User: The target is an HPt domain-containing protein from Gammaproteobacteria, possibly just one domain of it, and the binder is a nanobody.

Target: MHITYWTTPLHRHNSNNSVLSRIAMPIDTAQLQNLINLLGADMLQRVRQSFLEDSEPKIAQLKHAIAERDFAAIEQLSHSLKSASSNLALTELAAELAQLEAQATAHNDADFQRLYDNIESLYVQSVKALSDYF

Starting nanobody: QVQLQESGGGLVQAGGSLRLSCAKSGRGFSVQTMGWFRQAPGKEREFVAAIRLASGSTNYADSVKGRFTILRDKGMNTAYLQMNSLEPEDTAVYYCAAPFFDSDTGRFYFFWGQGTQVTVSS

Folding the sequences together gives this model.
Amino acid sequence: MHITYWTTPLHRHNSNNSVLSRIAMPIDTAQLQNLINLLGADMLQRVRQSFLEDSEPKIAQLKHAIAERDFAAIEQLSHSLKSASSNLALTELAAELAQLEAQATAHNDADFQRLYDNIESLYVQSVKALSDYF
Amino acid sequence: QVQLQESGGGLVQAGGSLRLSCAKSGRGFSVQTMGWFRQAPGKEREFVAAIRLASGSTNYADSVKGRFTILRDKGMNTAYLQMNSLEPEDTAVYYCAAPFFDSDTGRFYFFWGQGTQVTVSS
């Protein structure tokens, strides 16, 4: 399967970004503007609404999966939420979900609670930022 | 799975014209929009033009308005970018893009072509 997310998955210049980490907005506004240019504002609003309806129960399911140490569920939920977040340029939330996914794949539960707390906080911030942007 | 195939790039003198094509293939999906982006050496990829396949409505970057025209065929499998009055600043790799909404998962995906080089000599 050849699935390409909104942001092109490539290695160019990514090393520079990983070295220069900083506190940033939960939304990459340049990427969001490119989405608006391609899709139009009406379609992007439909994508946002679909995201909100899908993601809220998955965040709750993720909390439960962590409490049960269900590594397969954590991996699947993290992957799904990461993909949905990336589609709306929610790059900070997607990055935290990628870390949780990787740790679940490795069966390494040492950081699950800390990562989940970060994810929940970023999710709330991201939903608010999307609302303010539209 | 969606596949996008670009064609029509090449070398042209300033003031000249080229027509790019992007053919969509694959099954089991609904694509509402096709568009073009470009990336010049050392620059970020930038939006050029988009067309809604059903309605034919278009959107253009300011830098290409009046010179470039995005078109669709009536089969809605192909989008074209007619580029007139080309300038050296239009030199870039041009990429076709198509978003895909998967109603089963609620996800959007973006499919990109491989890119086609356009070189405008002065």

Where is the site?

Model: It is mostly helical, spanning target residues Asn34 to Lys58 and Ser80 to Asn87. Numbering is sequential along each chain, with no antibody scheme. All structures and outcomes here come from computation, not experiment.

User: The first step is F110W, in CDR3, where Phe110 packs on target Leu35 and Leu38. Is it likely to hurt the interaction?

Model: Yes, it is predicted to hurt. No reliable pose emerges, perhaps because tryptophan is too bulky beside those leucines. The starting design remains the running best.

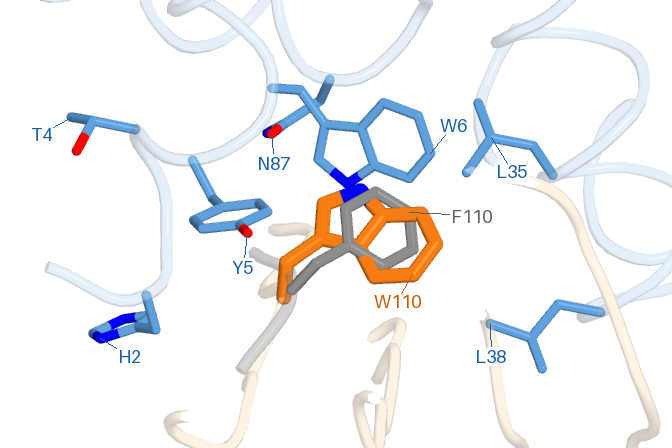
F110W near target Leu35, Leu38 and Asn87, with the old side chain gray, the new one orange and target residues blue. The close-ups each come from a single predicted structure, whose polar contacts are dashed; the text counts only contacts that most of the models share.

User: Rank F101L/G106N/Y109L against the running best. In CDR3, Phe101 and Gly106 graze target Ser50, while Tyr109 has no stable contact.

Model: They look equivalent in predicted binding, so the substitutions are dropped. The nanobody shifts, Leu101 has no lasting contact, Asn106 makes a backbone hydrogen bond with target Asn87, and Leu109 packs on target Tyr5. The new contacts apparently bring no net benefit.

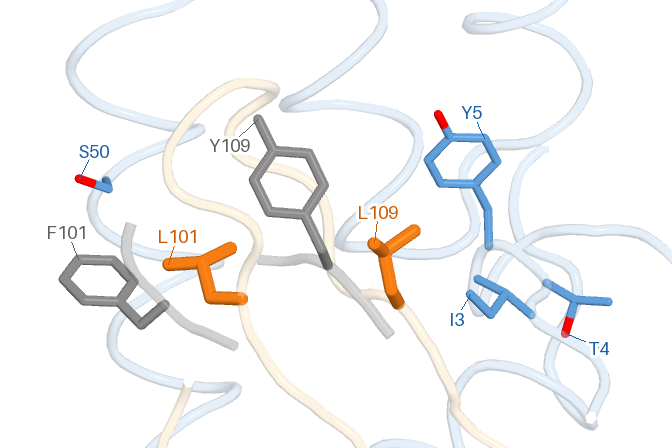
Y109L and F101L with target Ile3, Tyr5 and Ser50.

User: In CDR1, Gln32 brushes target Met43, and Gly35 brushes target Leu38. After Q32F/G35F, how well does it bind?

Model: Far less well, by prediction, and the pose is uncertain. Two large rings may crowd the interface or strain the nanobody's fold, though neither can be blamed individually.

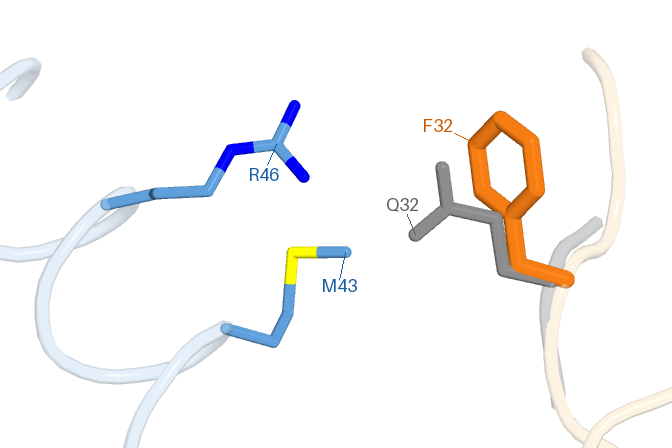
Q32F laid onto the earlier pose, beside target Met43 and Arg46.

User: What is the verdict on P99I? Pro99, in CDR3, rests against target Leu38 and Leu39.

Model: Unfavourable; predicted binding goes down, with no dependable pose. Isoleucine suits leucines chemically, so its size or shape may be the difficulty.

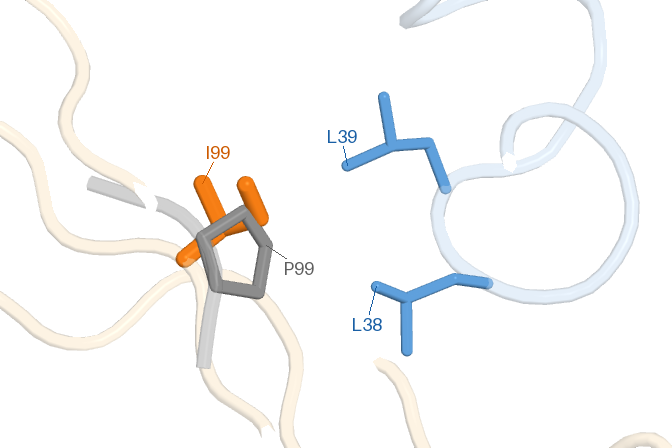
P99I laid onto the earlier pose, beside target Leu38 and Leu39.

User: Arg52, in CDR2, hydrogen-bonds to the backbone of target Leu39. Which way does affinity move with R52V?

Model: Downward, in the prediction, and the placement becomes uncertain. Valine's short side chain cannot donate that hydrogen bond, which is a plausible cause.

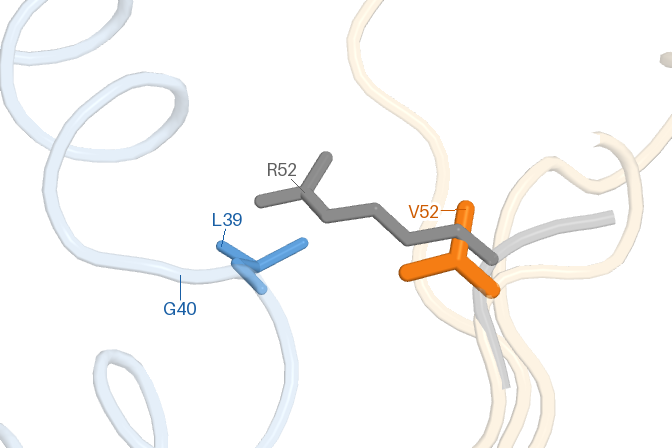
R52V near target Leu39 and Gly40.

User: Would T33L/F108Y hurt? Thr33, in CDR1, packs on target Leu38. Phe108, in CDR3, packs on target Val47 and Asn87 and makes a backbone hydrogen bond with the latter.

Model: Yes, weaker binding is expected, and no trustworthy pose appears. Tyrosine's hydroxyl may be awkward in oily surroundings, but Leu33 could equally be responsible.

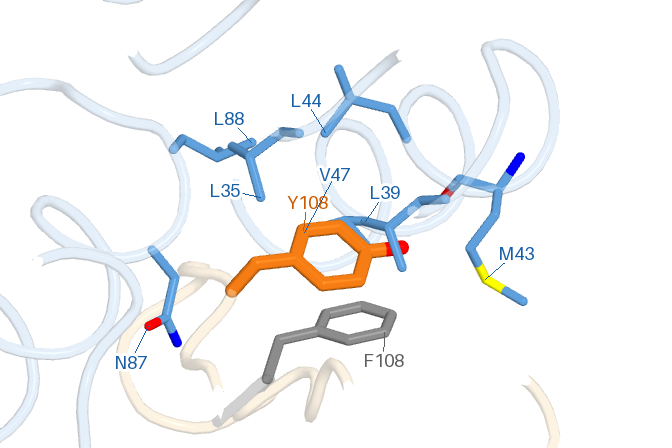
F108Y laid onto the earlier pose, among target Leu35, Leu39, Val47 and Asn87.

User: How does T33V/F101Y rank against the running best? Thr33 meets target Leu38, and Phe101 only skims target Ser50.

Model: The running best is predicted to bind more strongly. The variant has no settled pose, so contacts cannot explain why these modest changes cost anything.

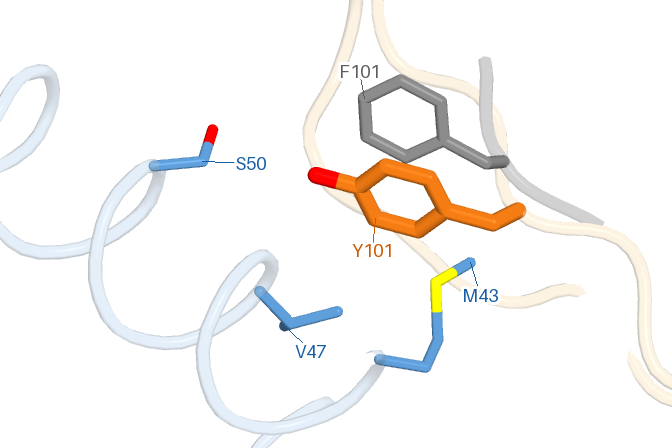
F101Y near target Met43, Val47 and Ser50.

User: Back at Pro99, which lies on target Leu38 and Leu39, how well does the nanobody bind after P99V?

Model: Better, by prediction, making this the running best. The pose shifts and Val99 packs on target Leu39, Met43 and Val47. Binder Thr33 gains target Leu39 and framework Phe47 gains target Leu38, although Phe108 loses its hydrogen bond. Since isoleucine, just one carbon larger, fares worse, the fit here seems tight.

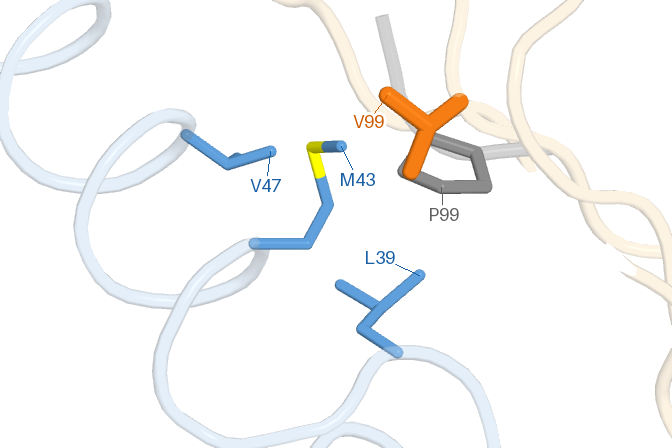
P99V with target Leu39, Met43 and Val47, the old binder laid onto the new pose.

User: What about M34N/S103D/F110L? Met34 grazes target Leu38, and Ser103 has no regular partner. Phe110 now packs on target Leu35, Leu38, Leu39 and Asn87, with a backbone hydrogen bond to Asn87.

Model: Favourable; predicted binding goes up, and all three join the running best. Binder Asn34 still grazes Leu38, Asp103 has no steady contact, and Leu110 retains only the hydrogen bond. Arg52 switches to the backbone of target Asn37 and Leu38. A smaller residue at 110 may ease crowding, but the contacts do not clearly explain the gain.

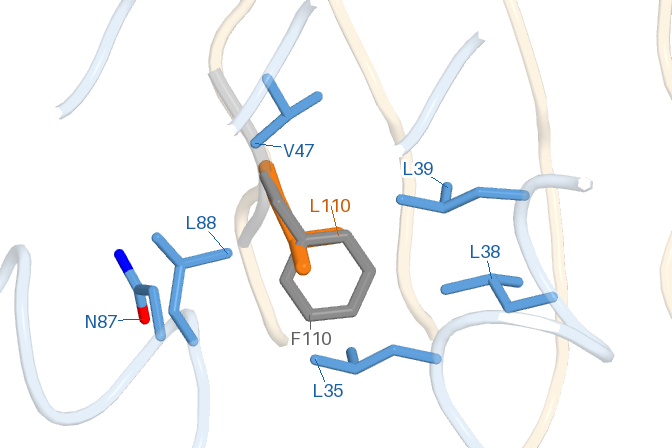
F110L among target Leu35, Leu38, Leu39 and Asn87.

User: Which way does affinity go with Y109N/L110Y/F111V? Tyr109 now hydrogen-bonds to target Asp54, Leu110 has its backbone bond to target Asn87, and Phe111 lacks a stable contact.

Model: Sharply downward, as modelled. Asn109 only brushes Asn87, Tyr110 packs on target Leu35, and Val111 stays unengaged. Both hydrogen bonds go, and the shifted pose separates binder Phe47 from target Leu38. Renewed bulk at 110 may contribute.

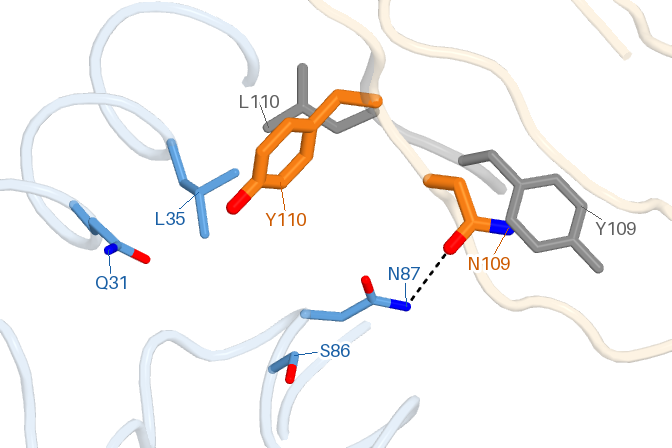
L110Y and Y109N near target Leu35 and Asn87, the old binder laid onto the new pose.

User: Is T33I/Y109K likely to hurt? Thr33 packs on target Leu38 and Leu39, and Tyr109 bonds to target Asp54.

Model: No, it is predicted to help, and it becomes the running best. Ile33 covers both leucines plus target Met43, while Lys109 has no lasting contact, so the Asp54 bond seems dispensable. In the shifted pose, Arg52 returns to the Leu39 backbone and forms a salt bridge with target Asp42. Isoleucine's reach and shape may suit this patch, though the substitutions are not tested separately.

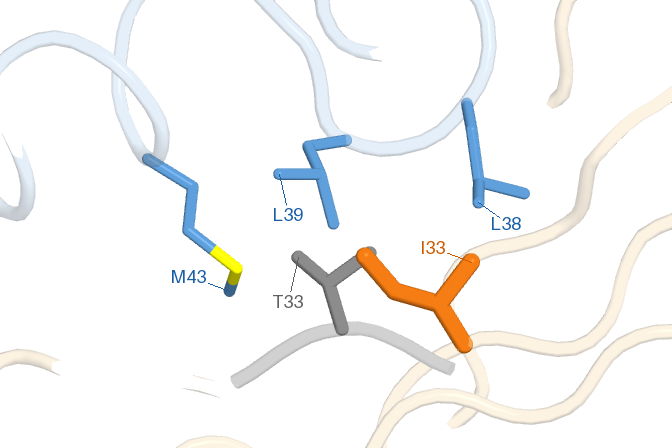
T33I against target Leu38, Leu39 and Met43.

User: Rank T105S/F108L against that design. Thr105 skims target Ser50 and Asp54. Phe108 now packs on target Leu35, Leu39, Val47 and Asn87, again with its backbone bond.

Model: The running best is far stronger in the prediction. The pose moves, Ser105 loses touch, and Leu108 packs only on target Met43 and Val47. Binder Asp103 loses a salt bridge it had acquired with target Arg46, though Arg107 gains one with Asp54. Leucine probably cannot fill the space the ring occupies.

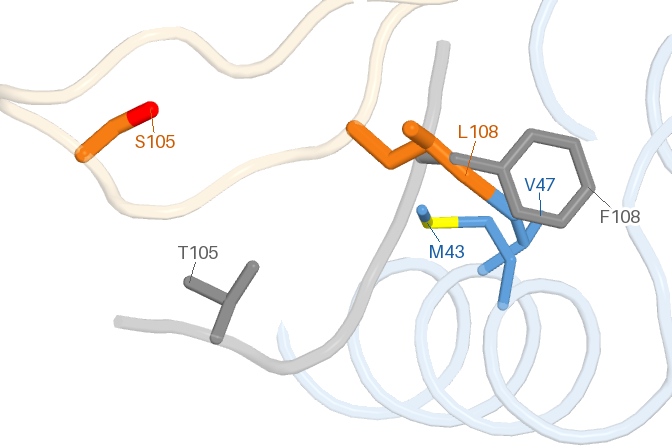
F108L and T105S with target Met43 and Val47, the old binder laid onto the new pose.

User: How well does it bind after F101L/F108K? Phe101 now lies against target Met43, Arg46 and Val47, and Phe108 against target Leu35, Leu39, Val47 and Asn87.

Model: Much less well, by prediction, with no credible pose. Both rings are gone, and burying lysine's charge among hydrophobic residues is probably costly.

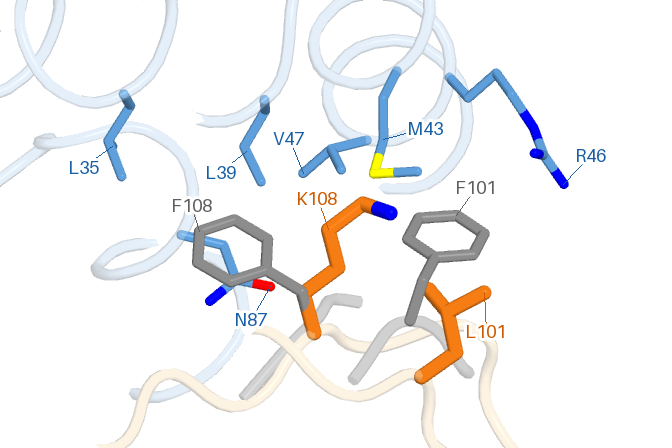
F108K and F101L laid onto the earlier pose, near target Leu39, Met43, Arg46 and Val47.

User: What is the verdict on R52H/L110F? Arg52 engages target Asp42 and the Leu39 backbone, and Leu110 now packs on target Leu38.

Model: Strongly unfavourable for predicted binding. In an altered pose, His52 bonds to the Leu38 backbone and packs on Leu39, but the salt bridge disappears. Phe110 meets target Leu35 and Asn87, while Phe108 loses Leu35. Histidine's shorter reach and weaker charge may matter, as may bulk at 110.

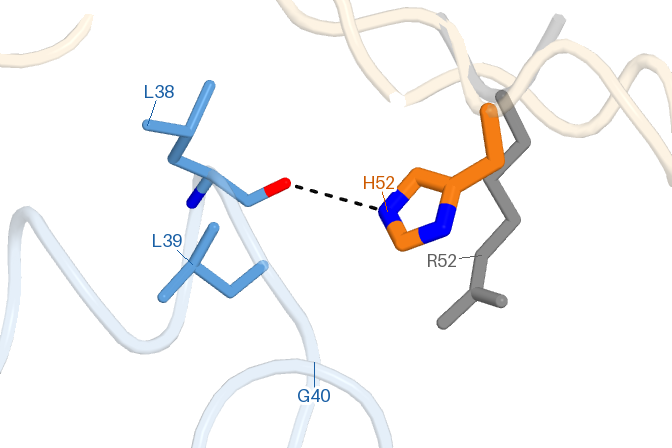
R52H near target Leu38, Leu39 and Gly40, the old binder laid onto the new pose.

User: Where does affinity move with L110R alone, replacing the leucine on target Leu38?

Model: The predicted direction is downward. Arg110 still packs on Leu38, so the contacts reveal little, but a long, charged side chain probably suits this oily spot poorly.

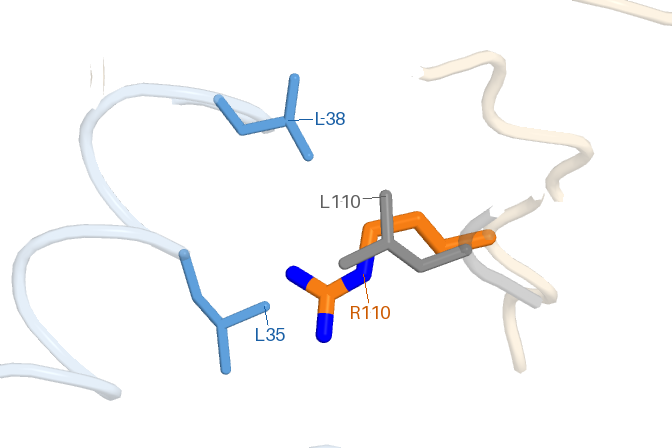
L110R beside target Leu35 and Leu38.

User: Would I33D hurt? Ile33 packs on target Leu38, Leu39 and Met43.

Model: Yes, a large loss is predicted. Asp33 only grazes Leu39 and Met43, the pose shifts, and Arg52 loses its salt bridge. A carboxylate likely pays to shed water here without finding a partner.

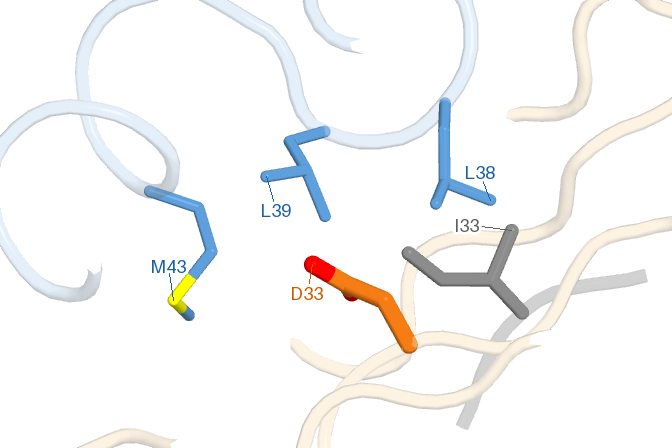
I33D beside target Leu38, Leu39 and Met43.

User: How does R107P/F108L rank? Arg107 hydrogen-bonds to the side chain and backbone of target Ser80 and packs on target Ala84, though near the like-charged Lys58. Phe108 spans target Leu35, Leu39, Val47 and Asn87.

Model: The running best is predicted to bind far more strongly. The nanobody shifts and Pro107 has no stable contact. Leu108 keeps the Asn87 backbone bond and packs on target Leu39, Met43 and Val47, but misses Leu35. Losing the Ser80 bonds and the ring probably outweighs any relief from repulsion.

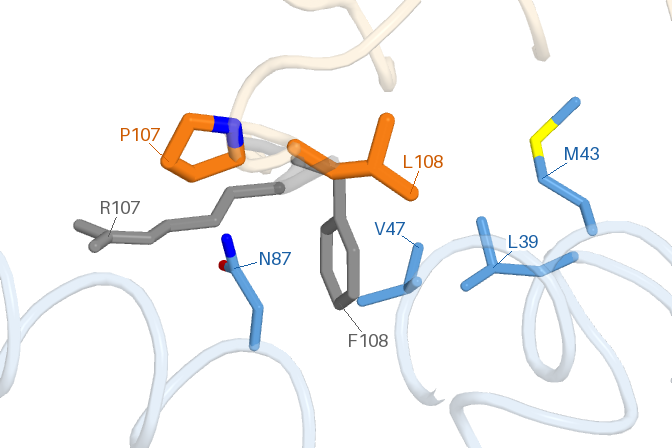
F108L and R107P near target Leu39, Met43, Val47 and Asn87, the old binder laid onto the new pose.

User: And how well does it bind after F101Y/R107N? Phe101 contacts target Met43, Arg46 and Val47, while Arg107 holds target Ser80 and Ala84.

Model: Far less well, according to the prediction. Tyr101 keeps only Met43, Asn107 merely brushes target Asn87, and Arg52 loses its salt bridge. Asparagine is probably too short to reach Ser80, and the added hydroxyl may disturb packing.

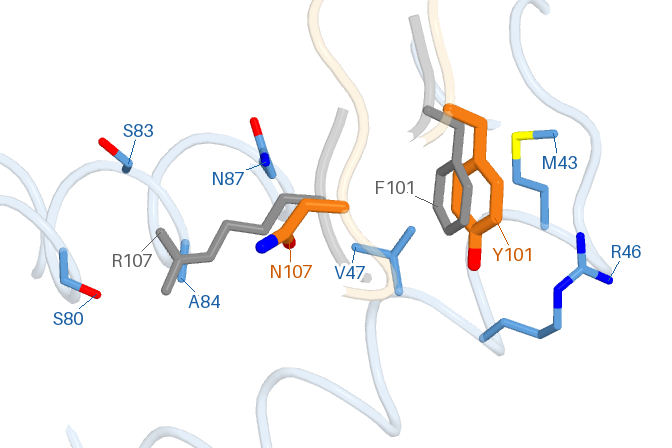
F101Y and R107N with target Met43, Arg46, Val47, Ser80 and Ala84.

User: Which design is best overall, and what does this target want?

Model: The best carries T33I/M34N/P99V/S103D/Y109K/F110L. It has a confidently modelled interface and is predicted to bind far better than the start.

Final nanobody: QVQLQESGGGLVQAGGSLRLSCAKSGRGFSVQINGWFRQAPGKEREFVAAIRLASGSTNYADSVKGRFTILRDKGMNTAYLQMNSLEPEDTAVYYCAAVFFDDDTGRFKLFWGQGTQVTVSS

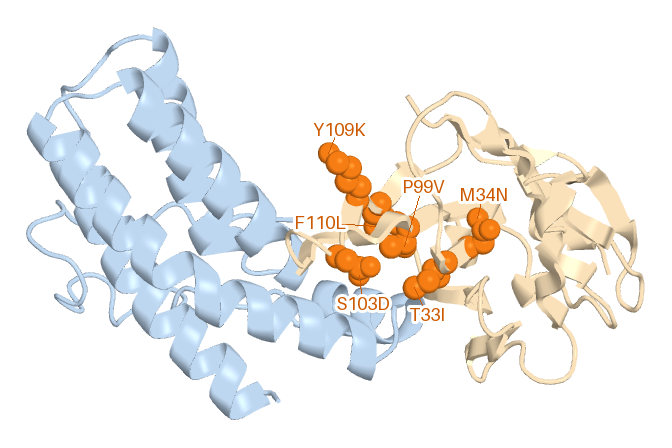
The whole final complex, target pale blue and binder pale orange, with side chains that differ from the start as orange spheres.

The predictions favor closely fitted hydrophobic cover for target Leu35, Leu38, Leu39, Met43 and Val47. On the binder, that means compact Ile33, Val99 and Leu110 and aromatic Phe101 and Phe108, supported by Phe37, Phe47 and Ala50 around target Leu38.

At the rim, they favor long or charged partners: binder Arg52 for target Asp42 and the Leu39 backbone, Asp103 for target Arg46, and Arg107 for target Ser80. Binder Asn59 adds a hydrogen bond to the target Asn37 backbone.

They disfavor charge at binder positions 33, 108 and 110, large rings at 110, anything bigger than valine at 99, shortening Arg52 or Arg107, and replacing Phe108. The evidence at 101, 103, 107 and 108 comes only from combined substitutions, so those preferences are less certain.